# Reading a nanobody interface against a *Colletotrichum tabaci* reverse transcriptase domain protein

The target is a reverse transcriptase domain protein from the fungus *Colletotrichum tabaci*. Reverse transcriptases copy RNA into DNA.

Target sequence: MESSKVTQKLTSDADWTKWYGNLKLVAMIHEVWNYIDPDQQLVNNRPRLTEPSPKAENFTNELALAKARHADRMEDYKRANKGIIAVLSWVTSTVEAQYINHVSSKESLREMIITLRDELAPDNYARQQLILRRYQAHIGSIKQSKLSN

The binder is a nanobody, a single antibody domain that contacts its target mainly through three loops, CDR1, CDR2 and CDR3. Residues are numbered sequentially along each chain.

Starting nanobody: QVQLVESGGGLVQPGGSLRLSCAASGFTGEILILAWFRQAPGKEREGVSWLNPYNDIATYVDSVKDRFTISRHNANNTVYLQMNMLKPEDTAIYYCAAMAYRDGVPDIRFKWYWGQGTQVTVSS

This is the structural model for those sequences.
């Protein structure tokens, strides 16, 4: 793999497909793609990243177990948070300044990516046809059943 | 309380230079993006440059590339915009902005903070 493709900049709509592929790779390396995937349904499938509360687990005579569960959830949260920040750092290093204004009102990395996709990705019609063709030809088990329901 | 305060604006002749400063204070979360925007009379606000504070990599709009440099000083939470070879079309109110991490409520959330702006006027 050429290193230049890993550092693809986003300077125009012509860069979108390569840039998006690299974004997904970086996000998967950091295990946070599921939090930022712009095409994932928000309500049913997007994982929530919420700081765990010690009060929610601190109400029994088994205090040591509650503390251990809280510590594990805090470590998972910290790891995911670091991953989100790493992907954001990659985004800010690769996205040209003319697109800052488009994302300056967004409060999450996912919302920033949605905005960039809507501005720079290929026409919605072409993207929809590509998605449908992939489902028809490849038959993704879980995603195909979700779409048919 | 989060504050961003710009300074360094003024009147300058074409071809001249100015250095804008933005002092950041009151942030409880980590700053993830530092940026400069500008708004010329009768025009929409536009991004000028943004800086990744983790690796100091910056990008610029084409109209200011090679003339403007964004930078920061870690010790005092100050971001700068060095503006060289200024042109009349650079006349605008310049705004400092930052995006910072916030404590999570449902998802990891960011918030954008804005300065009040500093006027830059380039004319004979």
């Amino acid at each position: 793999m050429e290193s230049s493709k890993v550092t693809q900049k986003l300077t125009s709509d012509a860069d979108w497909t390569k840039w998006y592929g690299n974004l997904k790779l970086v996000a998967m390396i950091h295990e946070v793609w599921n939090y930022i995937d712009p095409d994932q349904q928000l309500v049913n499938n997007r994982p929530r990243l919420t700081e765990p509360s010690p009060k929610a687990e601190n109400f029994t005579n088994e205090l040591a177990l509650a503390k251990a569960r809280h510590a594990d959830r805090m470590e998972d949260y910290k790891r995911a948070n670091k991953g989100i920040i790493a992907v954001l750092s990659w985004v800010t290093s690769t996205v040209e300044a003319q697109y800052i204004n488009h994302v300056s009102s967004k409060e999450s990395l996912r919302e920033m990516i949605i905005t960039l996709r809507d501005e720079l990705a290929p026409d919605n019609y072409a993207r929809q046809q590509l998605i449908l063709r992939r489902y028809q030809a490849h038959i993704g088990s879980i995603k195909q059943s979700k779409l048919s329901n | 309380q989060v504050q961003l305060v710009e300074s360094g604006g003024g009147l300058v002749q074409p071809g001249g230079s100015l250095r804008l400063s933005c002092a950041a204070s009151g942030f409880t979360g980590e700053i993830l993006i530092l940026a400069w925007f500008r708004q010329a009379p009768g025009k929409e606000r536009e991004g000028v440059s943004w800086l990744n504070p983790y690796n100091d990599i910056a990008t610029y709009v084409d109209s200011v590339k090679d003339r403007f440099t964004i930078s920061r000083h870690n010790a005092n939470n100050t971001v700068y915009l060095q503006m060289n070879m200024l042109k009349p079309e650079d006349t605008a109110i310049y705004y400092c902005a930052a995006m910072a991490y916030r404590d999570g409520v449902p998802d990891i959330r960011f918030k954008w903070y804005w300065g009040q702006g500093t006027q830059v006027t380039v004319s004979s």

All structures and outcomes here come from a structure prediction model, not from measurement, and real binding may differ.

## How the starting design sits

The modelled nanobody lies across target helices and the loops that join them. At the centre, binder Leu32 (CDR1) and Met99 and Phe110 (CDR3) gather around target Leu88, with target Ile85, Leu109 and Met112 close by. This is the greasy heart of the interface.

CDR2 covers one flank. Binder Trp50 packs against target Thr92, Val95, Ile100 and Val103, and its side chain hydrogen-bonds to the backbone of Thr92 and Val95. Binder Asn52 hydrogen-bonds to target Ser89, Thr92 and Ser93, while Thr59 bonds to the backbone of Val95 and Ala97.

CDR3 covers the other flank. Binder Tyr101 and Ile108 meet target Asn81, Asp107 forms a salt bridge with target Arg46, and Trp112 lies on the loop containing target Ser104 and Ser105. Framework residues Phe37, Lys65 and Trp114 add contacts at the edges.

Each design below changes the incumbent, the best design so far, and replaces it only if it ranks better.

## Y54D, P106G and I108F

This design ranks far worse than the starting nanobody, which stays the incumbent. In the incumbent, binder Tyr54 rests on target Ile85, Ile108 packs on target Asn81 and Ile84, and Pro106 only grazes target Arg48 and Leu49. The model finds no trustworthy placement for the variant, so there are no new contacts to read. One plausible contributor is Asp54, which sets a negative charge where an aromatic ring met a nonpolar side chain.

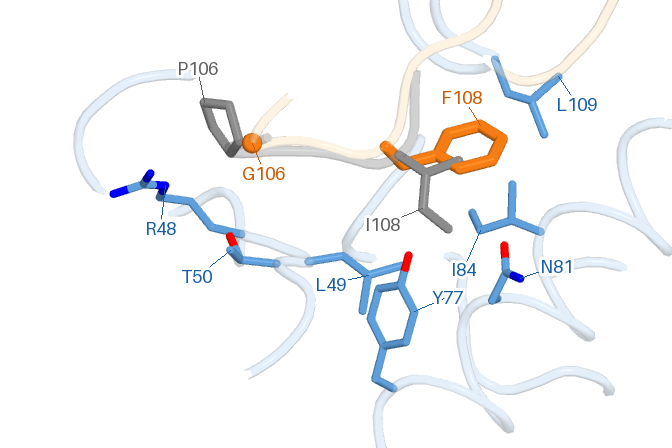
I108F and P106G laid onto the earlier design's pose, near target Arg48, Leu49, Asn81 and Ile84; the old side chains are gray, the new ones orange and the target's residues blue. These views use one predicted model apiece and draw its polar contacts as dashes; the description keeps to bonds found in a majority of the models.

## I33V, I57T and W112N

By the model, this design is far less likely to bind, and the incumbent is kept. Binder Ile33 packs on target Thr92 and Ile57 on target Ser93. Trp112 covers target Ser104 and Ser105 and hydrogen-bonds to the backbone of Ser104 and Lys106. With all three replaced, the predicted complex loses its definition. W112N may matter most, since asparagine is polar but lacks tryptophan's broad aromatic surface.

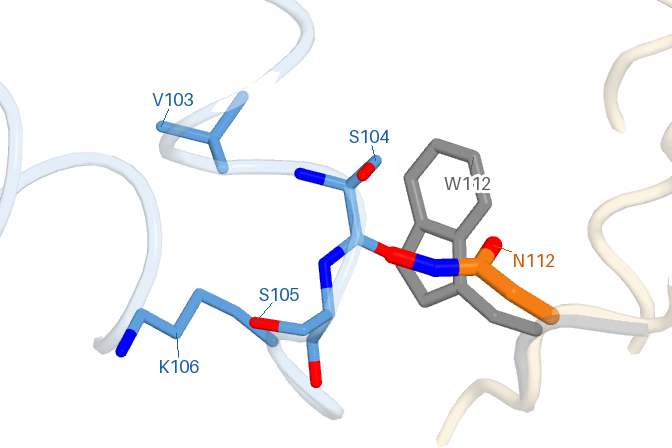
W112N beside target Val103, Ser104, Ser105 and Lys106.

## M99K and D107R

The pair underperforms the incumbent in silico by a wide margin and is dropped. Binder Met99 packs on target Leu88 and Met112, while Asp107 pairs with target Arg46. Neither new side chain can be placed with confidence. M99K offers a likely reason, because it brings a positive charge to a nonpolar contact, though the design cannot separate it from D107R.

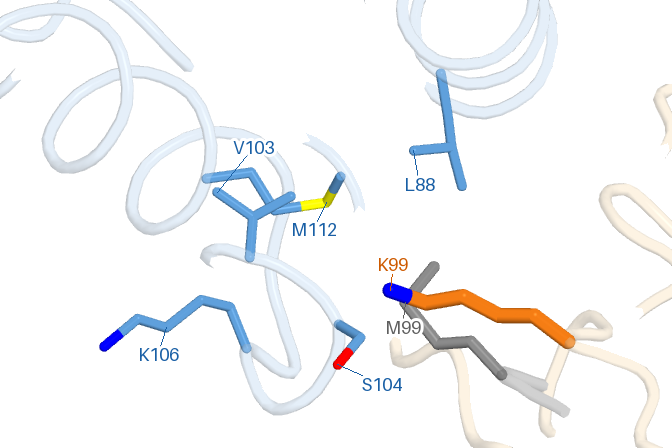
M99K near target Leu88, Val103, Lys106 and Met112.

## N52D, R109N and F110W

Predicted binding is far weaker here, and the incumbent stands. Binder Asn52 has its hydrogen bonds to target Ser89, Thr92 and Ser93. Arg109 has only slight contact with target Glu107 and Glu111. Phe110 packs on target Leu88, Glu107, Ser108 and Leu109, and its backbone pairs with that of Glu107. The variant has no reliable pose. Tryptophan is larger than phenylalanine and may not fit at position 110, but either of the other substitutions could also contribute.

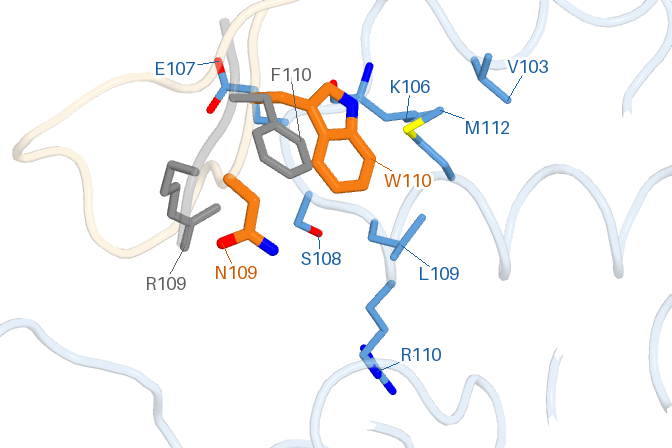
F110W and R109N laid onto the earlier design's pose, near target Glu107, Ser108, Leu109 and Met112.

## W50I, D107Q and I108W

This design also ranks far worse, leaving the incumbent in place. Binder Trp50 combines wide packing with hydrogen bonds to the target backbone at Thr92 and Val95, Asp107 holds its salt bridge with target Arg46, and Ile108 packs on target Asn81 and Ile84. Once more the model cannot settle the complex. Ile50 is smaller and its side chain cannot hydrogen-bond, so it probably gives up much of what Trp50 supplies.

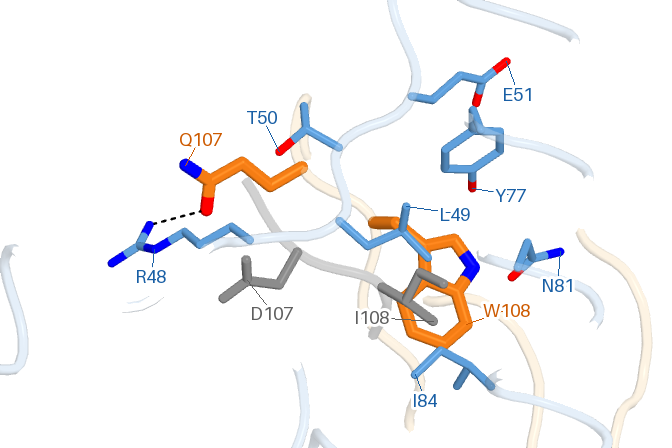
I108W and D107Q near target Arg48, Leu49, Thr50, Asn81 and Ile84.

## Y101L, I108F and W112R

The modelled interaction becomes far weaker, and the substitutions are not carried forward. Binder Tyr101 hydrogen-bonds to target Tyr77 and packs on Asn81, Ile108 sits nearby on Asn81 and Ile84, and Trp112 covers the Ser104 to Lys106 loop. No confident arrangement survives. As with W112N, a polar side chain replaces the aromatic one at position 112, which may cost packing there.

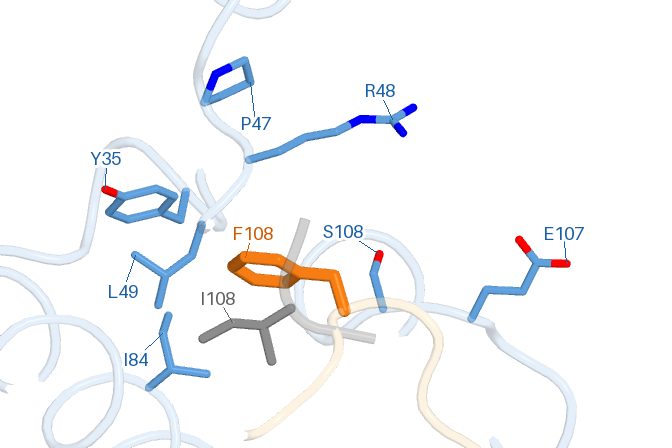
I108F near target Arg48, Leu49, Ile84 and Glu107.

## Y101L, D103E and I108F

This design outperforms the incumbent in silico and takes its place. Leu101 loses the contacts Tyr101 had with target Tyr77 and Asn81, and position 103 makes no lasting target contact before or after. Phe108 keeps target Asn81 and Ile84, adds packing on Leu49 and Ile85, and pairs backbone to backbone with Leu49. The larger aromatic ring at 108 may explain the gain, though the three substitutions came together.

The previous design shares Y101L and I108F. What separates the two is W112R in one and D103E in the other, which casts suspicion on W112R without proving it.

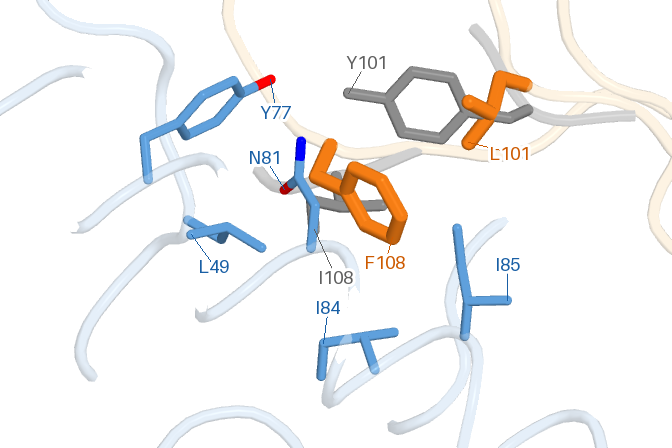
I108F and Y101L near target Leu49, Tyr77, Asn81, Ile84 and Ile85.

## D107G, R109E and F110Y

Measured against the new incumbent, this design is predicted to bind far more weakly, so it is set aside. In the incumbent, binder Asp107 now forms a salt bridge with target Arg48 and a hydrogen bond to Thr50, while Arg109 sits near Arg48, positive beside positive. Phe110 still packs around target Leu88 and Leu109 and also reaches Met112. The variant's placement is too uncertain to interpret. Tyr110 adds a polar hydroxyl to a largely greasy contact, which may be part of the problem. The charge reversal at 109 might look helpful beside Arg48, but it brings no visible rescue.

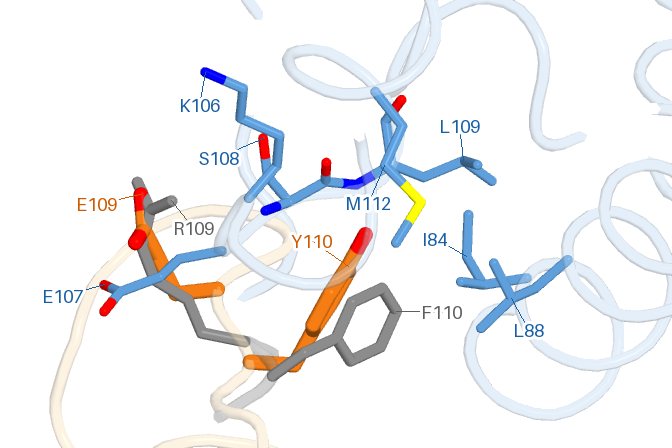
F110Y and R109E near target Leu88, Glu107, Ser108, Leu109 and Met112.

## N52P and D107R

The model ranks this design better, and it becomes the incumbent. Pro52 gives up hydrogen bonds to target Ser89 and Ser93 but packs on Ser89 and Thr92. Its neighbour Pro53 now packs on target Ile85 and Leu88, and Pro53's backbone hydrogen-bonds to Ser89.

At the other end, Arg107 loses the salt bridge with target Arg48 and the bond to Thr50, and lies near Arg46, a like charge. Trp112 also drops its bond to the Ser104 backbone. The gains cluster around CDR2, so the nonpolar proline may be what helps. The contacts give no reason for D107R to be favourable, and the pair was not separated.

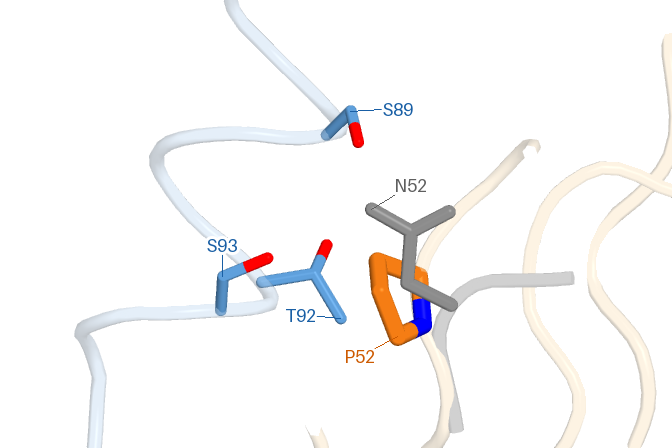
N52P near target Ser89, Thr92 and Ser93.

## Y54D, V105S and P106G

This one ranks worse than the incumbent, which is retained. Asp54 loses Tyr54's packing on target Ile85, and the Pro53 backbone bond to target Ser89 disappears. Position 105 has no lasting contact either way. Gly106 gains a backbone pairing with target Glu51, evidently not enough to compensate. A charged aspartate suits nonpolar Ile85 poorly, which is consistent with the loss.

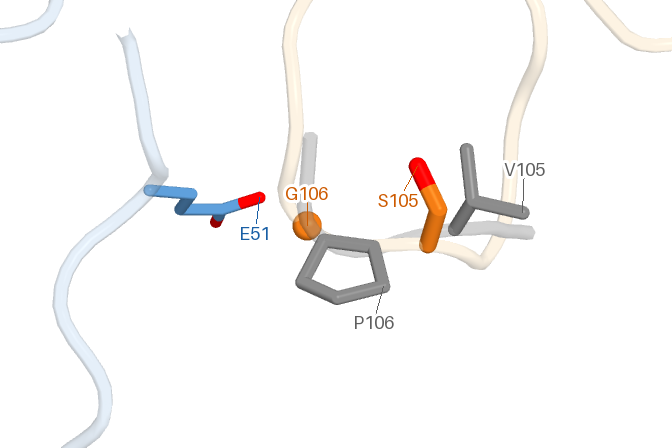
P106G and V105S near target Glu51.

## L32V, Y54D and R109L

Here the modelled interaction gets weaker, and nothing is carried forward. Val32 still packs on target Ile85 and Leu88, as Leu32 does. Asp54 again leaves Ile85 uncovered. Leu109 touches target Glu107 but cannot form the salt bridge that Arg109 makes with it in the incumbent. Around CDR2, Pro53 loses Leu88 and its backbone bond to Ser89, and Asn55 loses its own bond to Ser89. Losing the charge pair at 109 is one likely cost, alongside Y54D.

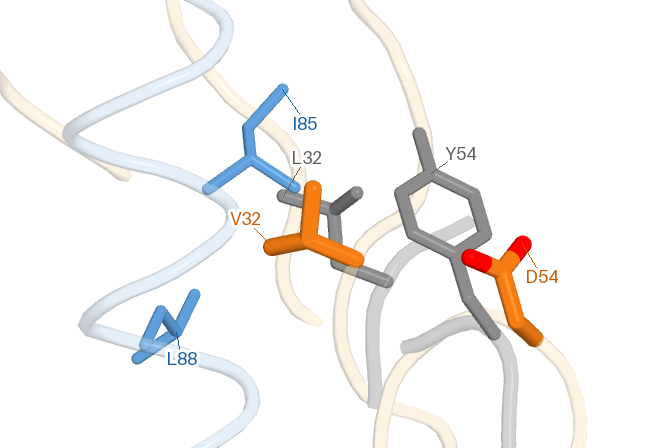
L32V and Y54D near target Ile85 and Leu88.

## L32V and W112R

The model considers this pair less likely to bind than the incumbent, which keeps its place. Val32 again preserves the contacts of Leu32. Arg112 hydrogen-bonds to the backbone of target Ser104 and packs on Ser105, but gives up packing on Ser104 and the bond to the Lys106 backbone.

The whole nanobody shifts. Phe37 loses target Ile100 and Asn101, and Trp50 loses its bond to the Val95 backbone, while new contacts appear at binder Glu30, Leu101 and Arg102. Arginine's lack of an aromatic ring may make it a poorer anchor at 112.

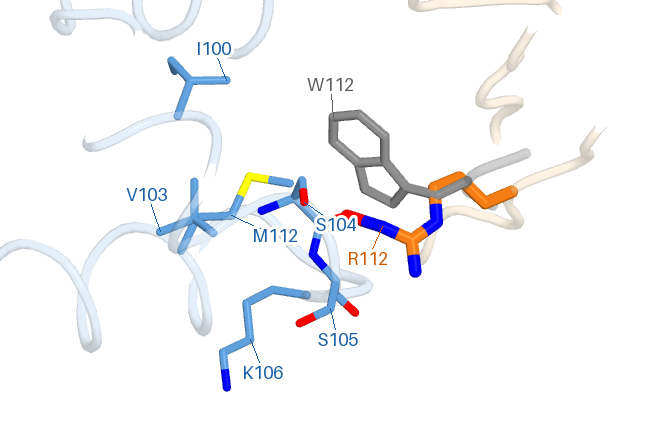
W112R near target Val103, Ser104, Ser105 and Lys106.

## P52H and I57Y

Despite attractive local contacts, this design underperforms the incumbent and is rejected. His52 keeps the packing on target Ser89 and Thr92 and adds a hydrogen bond to Thr92. Tyr57 keeps Ser93 and bonds to its backbone. Yet the pose moves: Phe37 loses target Ile100 and Asn101, while Trp50 picks up Asn101 and Glu30 picks up Ile85. The contacts at the two substituted positions do not explain the poorer ranking; the shift may.

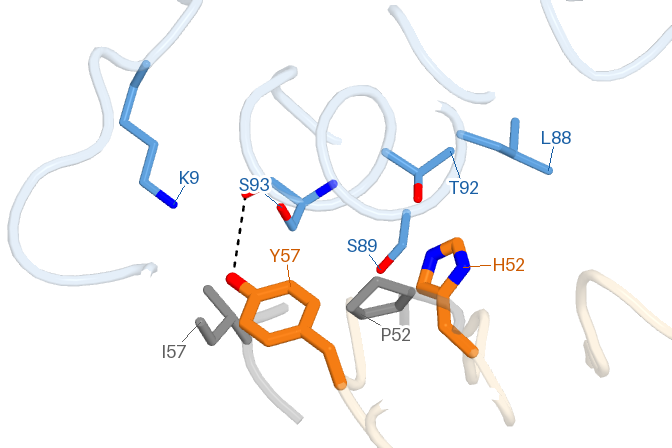
P52H and I57Y near target Ser89, Thr92 and Ser93.

## T59W, F108Y and F110H

Predicted binding falls sharply, and the incumbent is unchanged. In it, Thr59 bonds to the target backbone at Val95 and Ala97, Phe108 packs on Asn81, Ile84 and Ile85, and Phe110 fills its place around Leu88 and Leu109. The altered complex has no dependable pose. Histidine is more polar than phenylalanine, so F110H may weaken the greasy centre, but the blame cannot be assigned to it alone.

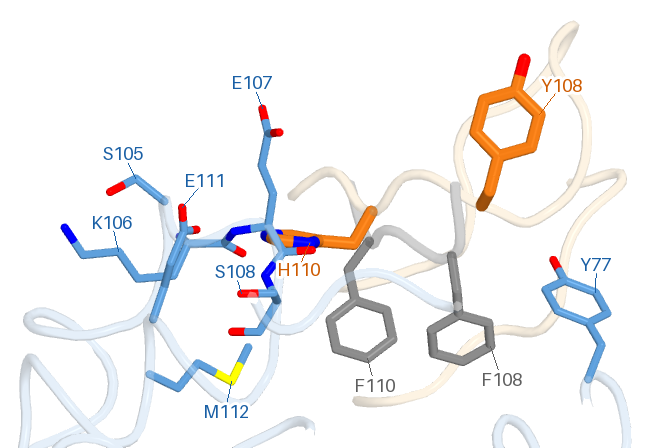
F110H and F108Y laid onto the earlier design's pose, near target Tyr77, Glu107, Ser108 and Met112.

## I57W and T59N

This design ranks worse, and the incumbent remains. Trp57 no longer holds target Ser93, and Asn59 loses Thr59's bonds to the backbone of Val95 and Ala97, keeping only faint contact with Thr92 and Ser93. Trp50 shifts from Thr92 towards Ala97 and loses its bond to Val95. Asparagine is polar too, so polarity alone does not explain the loss at 59; its larger size might.

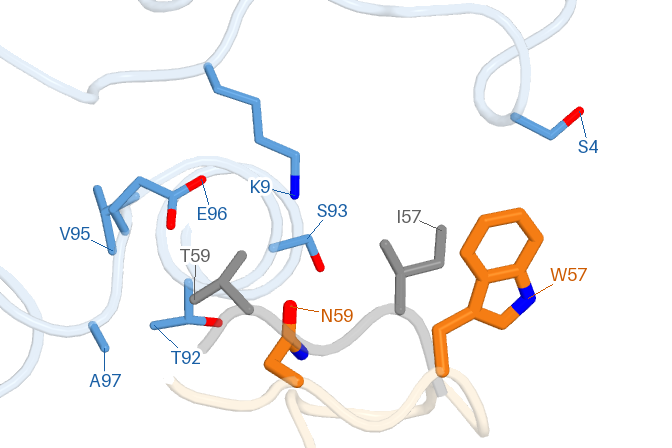
T59N and I57W near target Thr92, Ser93, Val95, Glu96 and Ala97.

## L51F, R107H and F108Y

By the model, this combination binds more weakly than the incumbent and is discarded. Locally it looks good. His107 hydrogen-bonds to target Arg48 and Thr50, and Tyr108 keeps Phe108's packing while adding Leu49. Phe51 makes no lasting contact.

Elsewhere, Leu32 and Ile33 lose target Leu88 and Trp50 loses Thr92, although Trp50, Pro52 and Asn55 gain other neighbours. The substituted positions offer no clear reason for the result.

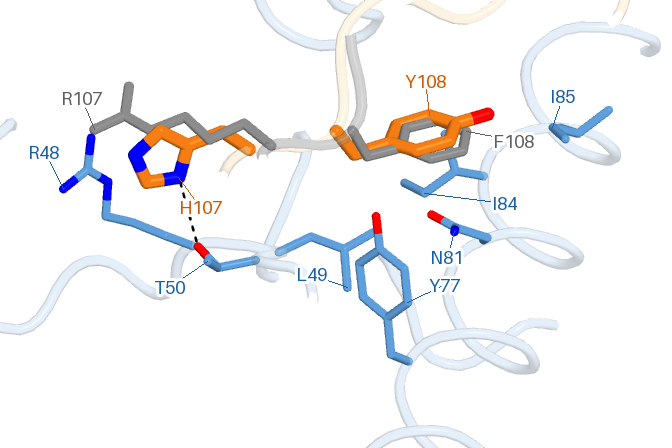
F108Y and R107H near target Arg48, Leu49, Thr50, Asn81 and Ile84.

## L32I, I57L and R109A

This design ranks worse too, so the incumbent is kept. Ile32 and Leu57 hold the same target neighbours as the residues they replace. Ala109 cannot form the salt bridge with target Glu107, and this lost charge pair is the plainest candidate for the decline. Pro53 also loses Leu88 and its backbone bond to Ser89, while new hydrogen bonds from binder Arg102, Glu103 and Val105 to target Arg46 or Tyr77 do not make up the difference.

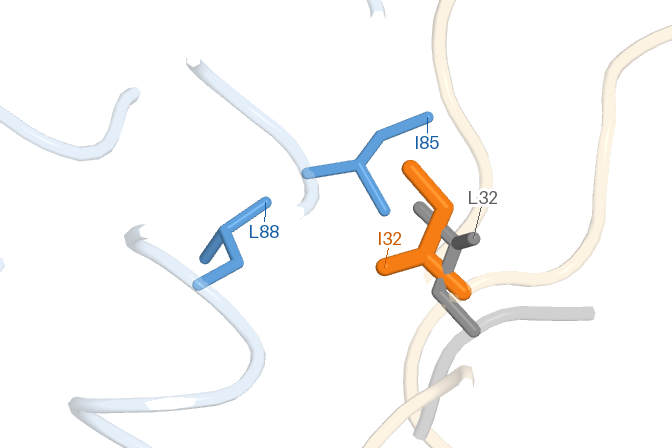
L32I near target Ile85 and Leu88.

## The best design

The best design is the one that introduced N52P and D107R on top of Y101L, D103E and I108F. It ranks far better than the starting nanobody, and its predicted interface is confident.

Final nanobody: QVQLVESGGGLVQPGGSLRLSCAASGFTGEILILAWFRQAPGKEREGVSWLPPYNDIATYVDSVKDRFTISRHNANNTVYLQMNMLKPEDTAIYYCAAMALREGVPRFRFKWYWGQGTQVTVSS

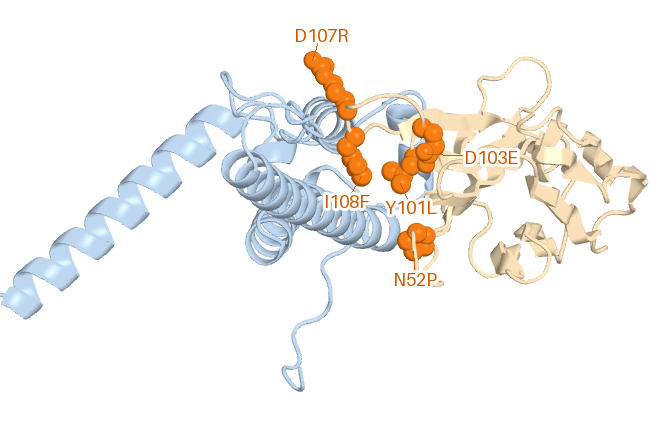
The whole final complex, with the target pale blue, the binder pale orange and the side chains that differ from the start shown as orange spheres.

## What this target wants from a binder

The predictions favor a nonpolar centre around target Ile85, Leu88, Leu109 and Met112. Binder positions 32, 99 and 110 serve it. Position 110 looks best as phenylalanine: designs with tryptophan, tyrosine or histidine there all fare far worse, though always with other changes. Position 99 appears to want an uncharged, nonpolar side chain, on the evidence of one paired substitution. At 32, valine and isoleucine keep leucine's contacts, but neither appears in an improved design.

On the CDR2 flank, the predictions favor tryptophan at 50, proline at 52, an aromatic at 54 and threonine at 59. Proline at 52 arrived with D107R, so its benefit is likely rather than isolated. Aspartate at 54 is best avoided, since every design carrying it ranks worse.

On the CDR3 flank, phenylalanine at 108 suits target Asn81, Ile84 and Ile85, but it does not rescue a design weakened elsewhere. Tryptophan at 112 is favored over asparagine or arginine, and arginine at 109 is worth keeping for its salt bridge with target Glu107. Position 107 stays unresolved: arginine appears in both a failed and an improved design, despite sitting near a like charge.

The broader lesson is to protect the centre and its anchors first. A new hydrogen bond at the edge, as with histidine at 52 or 107, does not ensure a better prediction if contacts elsewhere give way.